Designing a minibinder against an OmpH family protein

The target is an OmpH family outer membrane protein from Rikenellaceae. Its site is mostly helical, mixing hydrophobic side chains with glutamines, glutamates and arginines.

Target sequence: MKKVLKLTLALAMMMSASSLFAQKFGRIDTSAILVAMPETKEMQSSMETFVAGLRETLETMQVEYNNKVQEFQKNLNTWSEAISQVKQKDLVDLQGRIEEYQRAAAQDIQNKEIELRNPIIEKAKAAIDKVAAANGYLAVFDTSMGSLAYFDEAALTDIAPLVRTELGIKEEAAN

Starting binder: DKKKKRLIQFLLFQIKNFRKQLKELQELFNDYEKNDNGGFFLESFFEFIKENYKPIYKQYLKYKKELKKLKK

Predicted complex (target, then binder):
Amino acid sequence: MKKVLKLTLALAMMMSASSLFAQKFGRIDTSAILVAMPETKEMQSSMETFVAGLRETLETMQVEYNNKVQEFQKNLNTWSEAISQVKQKDLVDLQGRIEEYQRAAAQDIQNKEIELRNPIIEKAKAAIDKVAAANGYLAVFDTSMGSLAYFDEAALTDIAPLVRTELGIKEEAAN
Amino acid sequence: DKKKKRLIQFLLFQIKNFRKQLKELQELFNDYEKNDNGGFFLESFFEFIKENYKPIYKQYLKYKKELKKLKK
């Protein structure tokens, strides 16, 4: 009688101890989370406005270049060789400024993207950290880049629903 | 004949300049495509590159065709 009770208690304590040492691992597609955040839509709108302004300036420079090309063609047979050389140099100089502007604009677009995306990434990261800590996950693997050749979907829990809730992202159903 | 030579030189100059512009835009596109953008895709950047590339390429082809006609 007493030996059976001791054995039952020992078994229960071993089962309880096993639960205490079990490691929880999660997974999340961080790209899917970032795309779903409302801040990403705001970023996209801000980027569209920013790029439109840069494109407008470039279009103005291209119109000026085309006007100078038309002037050159119109006066091809009227201008002296010396005047033609000065006018051709003006075209080369304007072309150089257009090329420099294109490079600067491309860099400005990429820098603006980094400025706008970094707070979004940090917010997503903080939500993942909070959810993982609150739910006892030892580690959470990012599946967005195909970095895991294989994982057991049952053993590696998808925490995206919890992270979406933490971020206030409404689940969208297929219609 | 002298007028024809000046037009040919002008077209060669324009073709060279447009080719340089097209190469620069291609390099900007390729550099962006190779970079890790933190999982974001920026359609506005590709649209900026594409919308600048198209009219330049059209003019480049036009001047190449005009040059070939003059050299015949």

The binder has 72 residues and engages the site through two helices and their connecting loop. Every structure and binding effect here comes from computation, with nothing measured. Substitutions are always in the binder, and the residues they touch are the target's.

We begin with R6Y, F13L and K20Y in the first helix. R6 hydrogen-bonds to S84 and the L76 backbone, F13 lies against Q88, L91 and V92, and K20 pairs with E99. Predicted binding is weaker than for the starting design. No reliable pose emerges, so the contacts offer no explanation.

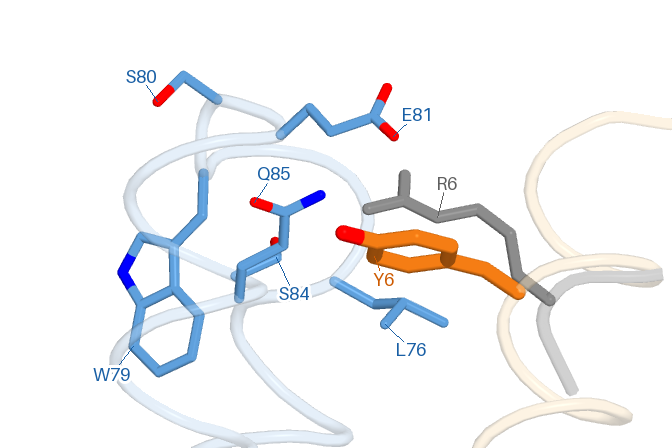
R6Y near target L76, E81 and S84, with the old side chain gray, the new one orange and target residues blue. In every panel, a dashed line is a polar contact in that particular model; some don't hold up in repeat predictions, and the text doesn't count them.

F18P and E24K replace a ring resting on Y65 and a glutamate paired with R103. Predicted binding hardly changes, and neither is kept. The pose shifts, P18 meets Q95 and K24 has no lasting partner, suggesting that the R103 salt bridge is dispensable.

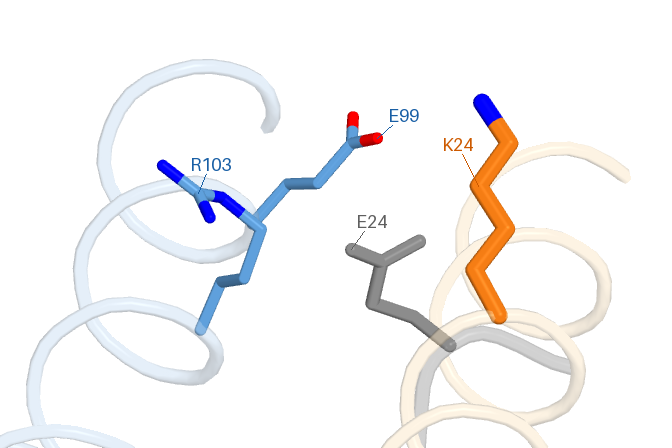
E24K with target E99 and R103.

Next come Q21R, at a residue touching Q95 and E99, and F45Y, where the second helix meets A106 and I109. Predicted binding is stronger, making this the running best. R21 retains the hydrogen bond to Q95, while Y45 also reaches Q110. A hydroxylated ring may suit this border between nonpolar and polar surface, though either substitution could be responsible.

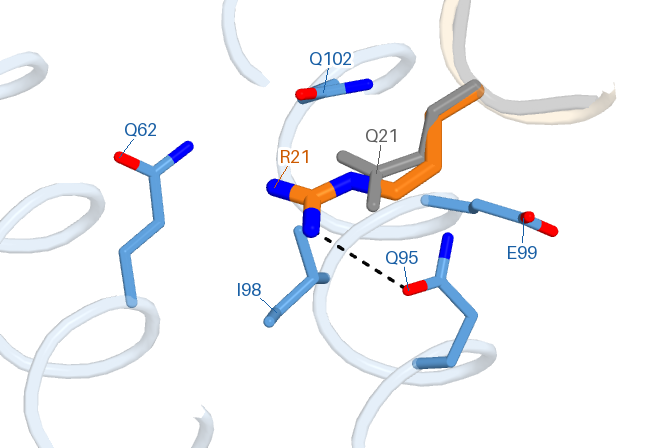
Q21R with target Q95, E99 and Q102.

N17T and R21F alter residues touching Q95, and N52W one touching L58. The variant is predicted to bind much more weakly. T17 gains a hydrogen bond to Q95, F21 loses one, and W52 reaches Q102. Large rings may fit poorly among these polar side chains.

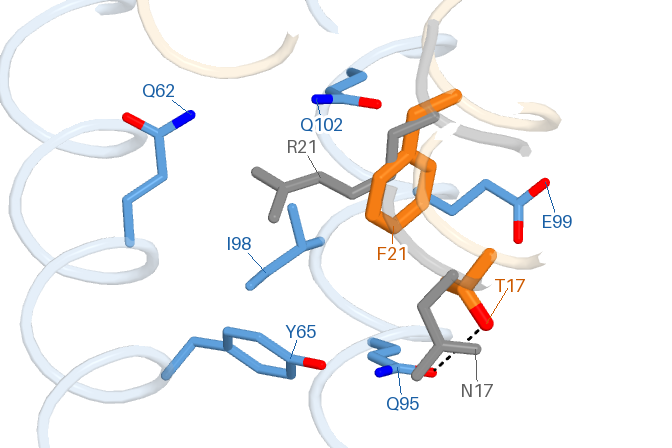
R21F and N17T with target Y65, Q95 and E99.

R6M, E24D and F40S act on an arginine bonded to the L76 and W79 backbones, the partner of R103, and a loop ring against L34, V35 and T40. Weaker binding is predicted. M6 merely rests on L76, D24 grazes Q102, and S40 hydrogen-bonds to Q44. Losses at several places probably add up.

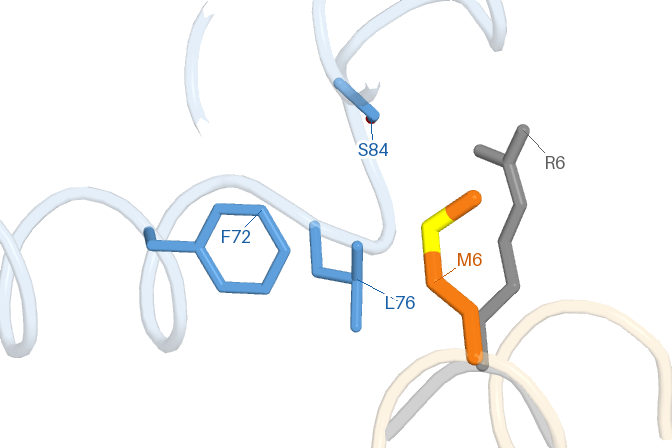
R6M with target F72, L76 and S84, the old binder overlaid on the new pose.

In the second helix, E47V changes a residue without a stable contact, and E51I one that brushes R55. Predicted binding weakens. V47 stays unengaged and I51 leans on R55. Removing negative charge near that arginine may cost more than the packing returns.

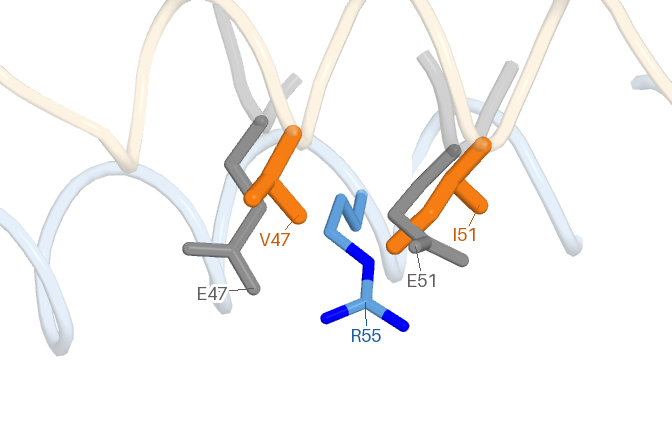
E51I and E47V with target R55.

The next variant combines N17S, beside Q95, with E43K, off the interface, and S44L, against M47. Here too predicted binding is weaker. S17 still touches Q95, K43 finds no partner and L44 adds E48. The contacts give no clear cause.

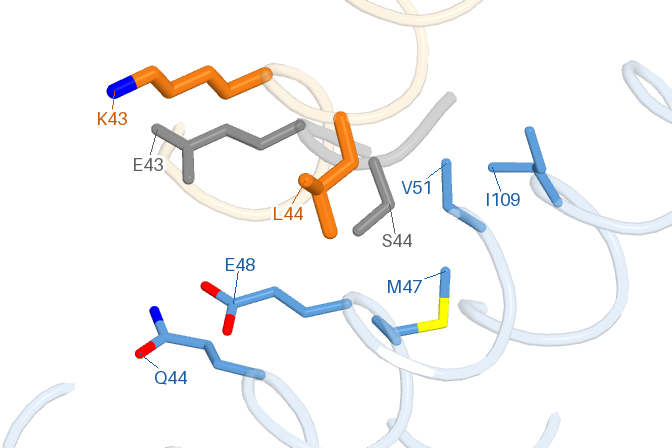
S44L and E43K with target M47, E48 and V51.

Q9R changes an unengaged residue, N17Q lengthens the amide against Q95, and I56V trims a side chain skimming Q62 and Q102. Predicted binding strengthens, and all are carried forward. R9 forms a salt bridge with E81, Q17 hydrogen-bonds to Q95, and V56 remains peripheral. The added reach to polar partners is a plausible reason.

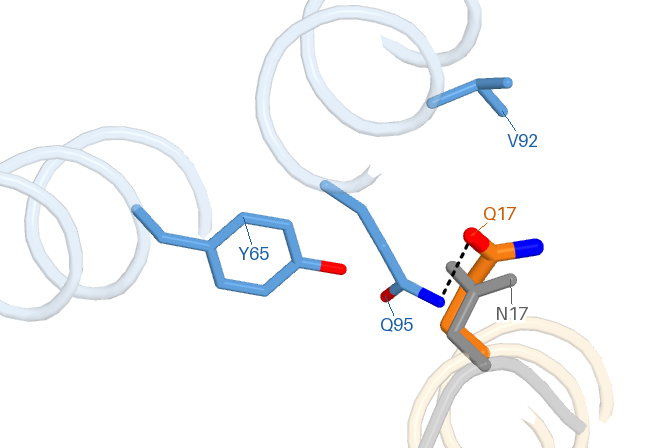
N17Q with target Y65, V92 and Q95.

L25F, F46L and N52Q involve, respectively, a contact with Q102, no regular contact, and a contact with L58. Predicted binding is about level, so the running best stands. F25 stays on Q102, L46 remains free and Q52 adds a hydrogen bond to Q62. The binder's L28 loses its packing, perhaps offsetting that gain.

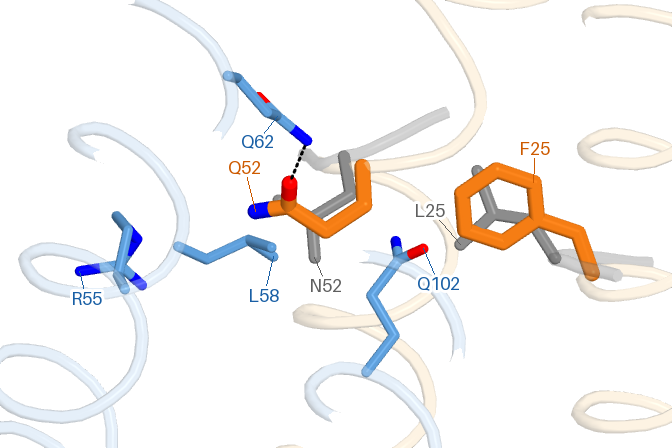
N52Q and L25F with target L58, Q62 and Q102.

E24M replaces the glutamate against E99 and R103, K34E reverses an unengaged loop charge, and S44F enlarges the serine on M47. The prediction is for stronger binding, and this becomes the running best. M24 lies along E99, Q102 and R103, F44 covers M47, E48 and V51, and E34 stays free. Broader nonpolar packing probably helps, although no substitution is tested alone.

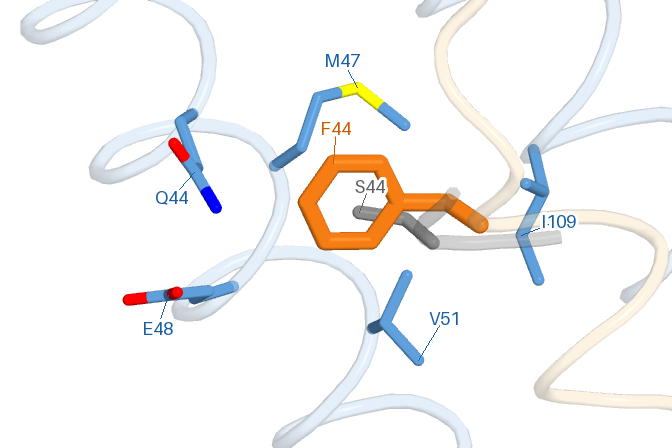
S44F with target M47, E48 and V51.

L28K alters a leucine on R103 and A106, G39N a loop glycine skirting S31 and M145, and F44W the newly installed ring. Predicted binding is far weaker. K28 only grazes R103, N39 meets R117, and W44 leaves E48 and V51 for Q44 and E113, keeping M47. Charge repulsion at R103 or an oversized ring could be at fault.

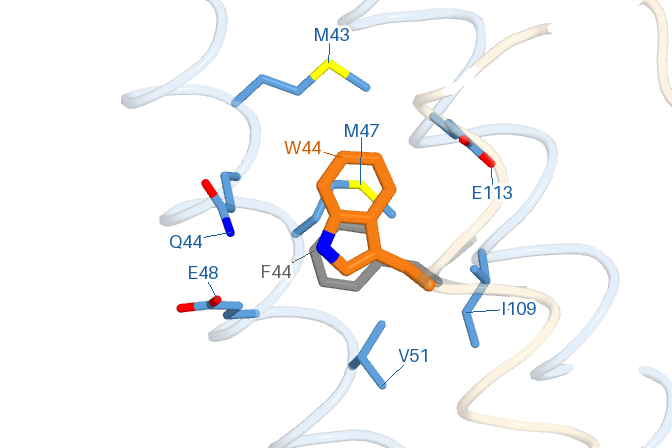
F44W with target Q44, M47, V51 and E113.

R6Q replaces an arginine now paired with E81 as well as bonded to the L76 and W79 backbones, while F44L replaces the ring on M47, E48 and V51. This variant has weaker predicted binding. Q6 keeps only L76 packing and L44 only M47, so either loss could contribute.

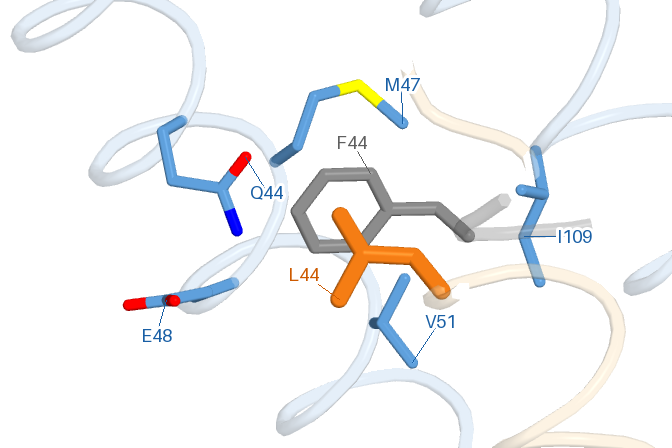
F44L with target M47, E48 and V51.

F13W enlarges the ring on Q88, L91 and V92, and F48T shrinks the one on L58, A105 and I109. Much weaker binding is predicted. W13 loses Q88 and T48 retains just I109. Threonine probably leaves a hydrophobic patch uncovered, but tryptophan may also disturb the first helix, where the binder's R9 loses its salt bridge.

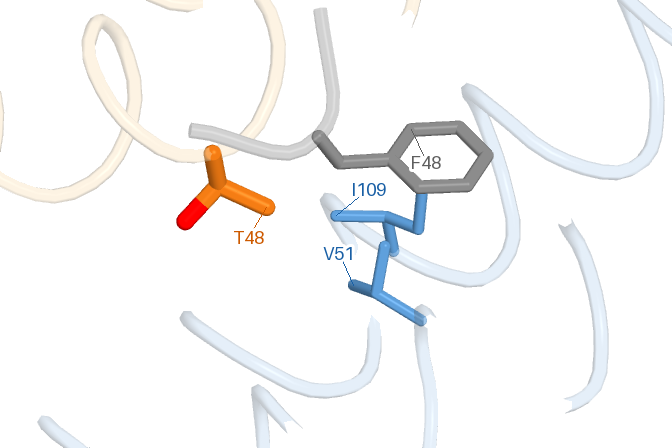
F48T with target V51 and I109, the old binder overlaid on the new pose.

In the loop, N35E changes a residue brushing I114 and R117, and F40T a ring against L34, V35, T40 and R117. Predicted binding is essentially unchanged, and neither is adopted. E35 is unengaged and T40 of the binder scarcely reaches R117. The ring appears expendable, perhaps because the second helix gains contacts.

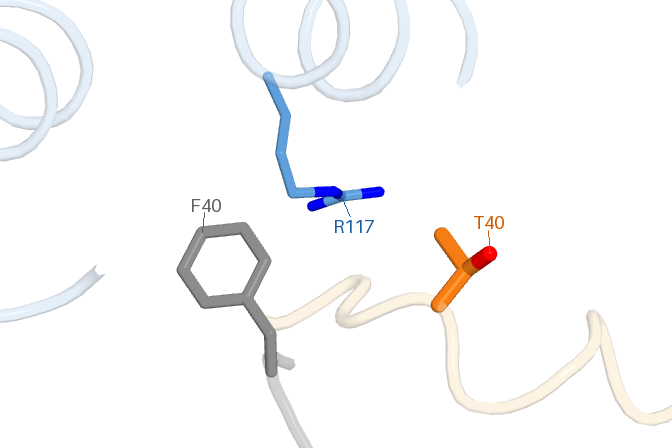
F40T with target R117, the old binder overlaid on the new pose.

K3A shortens a lysine on N77, F13I replaces the ring on Q88, L91 and V92, and Y32K removes a tyrosine touching Q110 and E113. Predicted binding is stronger, and the running best takes these substitutions. A3 meets L76, I13 keeps only Q88, and K32 is free. The binder's F10 gains V69 and L91 while giving up Q73 and L76, so the benefit may lie in how the helix settles.

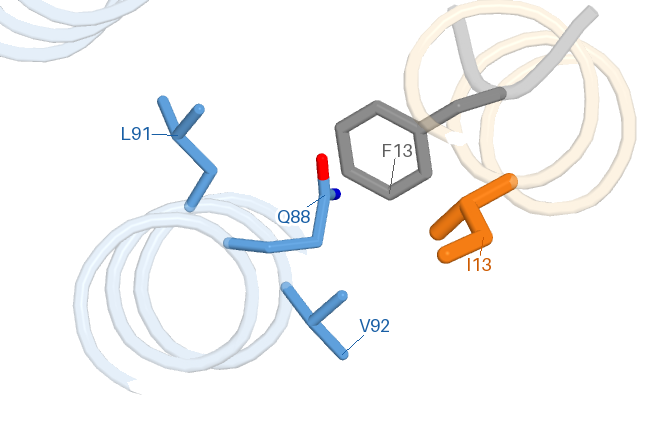
F13I with target Q88, L91 and V92.

F10Y adds a hydroxyl to the ring on V69, F72 and L91, Q14P replaces a glutamine hydrogen-bonded to Y65, and K20Y replaces the partner of E99. Predicted binding is drastically weaker, with no trustworthy pose. Proline may break the helix, though K20Y also featured in the earlier variant that lacked a pose.

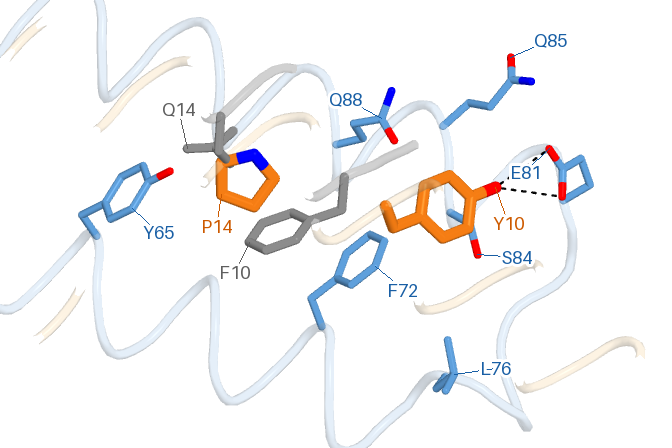
F10Y and Q14P with target Y65, F72 and L76.

Q17L changes the amide on V92 and Q95, F44A removes a ring spanning Q44, M47, E48, V51 and E113, and N52Q lengthens a residue bonded to Q102. Predicted binding stays much the same, as does the running best. L17 keeps its packing, A44 retains M47 and a backbone hydrogen bond to E113, and Q52 adds L58. The ring thus seems optional here, unless the other substitutions compensate.

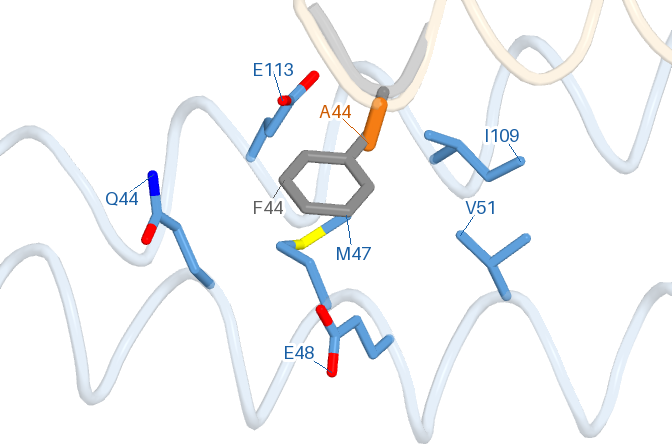
F44A with target M47, V51 and E113.

R6E and R9S remove arginines paired with E81, the former also bonded to the L76, W79 and S80 backbones. F40L replaces the ring on L34, V35 and T40. There is no appreciable change in predicted binding, and the variant is set aside. E6 hydrogen-bonds to S84, S9 skims Q88, and L40 touches L34 and R117. The contacts do not explain why losing the arginines is tolerated.

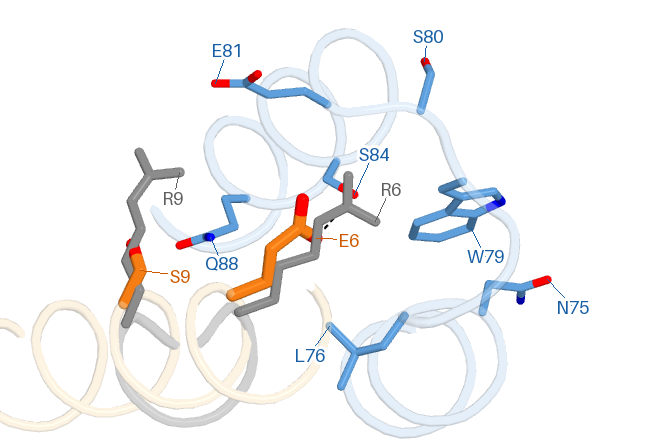
R6E and R9S with target L76, E81, S84 and Q88.

The best design overall carries K3A, Q9R, F13I, N17Q, Q21R, E24M, Y32K, K34E, S44F, F45Y and I56V. Its modelled interface is confident, and its predicted binding is far stronger than at the start.

Final binder: DKAKKRLIRFLLIQIKQFRKRLKMLQELFNDKEENDNGGFFLEFYFEFIKENYKPVYKQYLKYKKELKKLKK

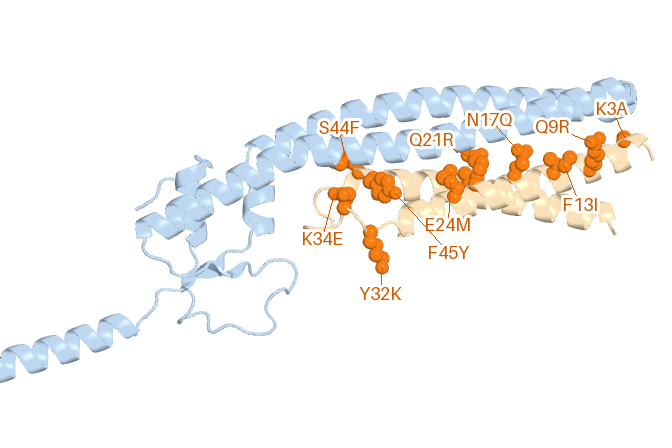
The final complex, with the target pale blue, the binder pale orange and side chains changed from the start as orange spheres.

The predictions favor hydrophobic anchors on both binder helices: F10 against target V69, F72 and L91, and F48 against target A105, A106 and I109, with Y45 reaching Q110. Along the first helix they favor a compact isoleucine at 13, long polar side chains at 17 and 21 facing target V92, Q95 and Q102, lysine at 20 for E99, and methionine at 24. Glutamate at 51 complements target R55, and the backbone of binder residues 42 to 45 hydrogen-bonds to target E113.

Arginines at 6 and 9 and phenylalanines at 40 and 44 belong to the favored design, but each can be replaced in some combination without predicted loss. The predictions argue against tryptophan at 13, 44 or 52, leucine at 44, tyrosine at 20, proline at 14, threonine at 48 and lysine at 28. Since substitutions always came in groups, each of these preferences remains an inference.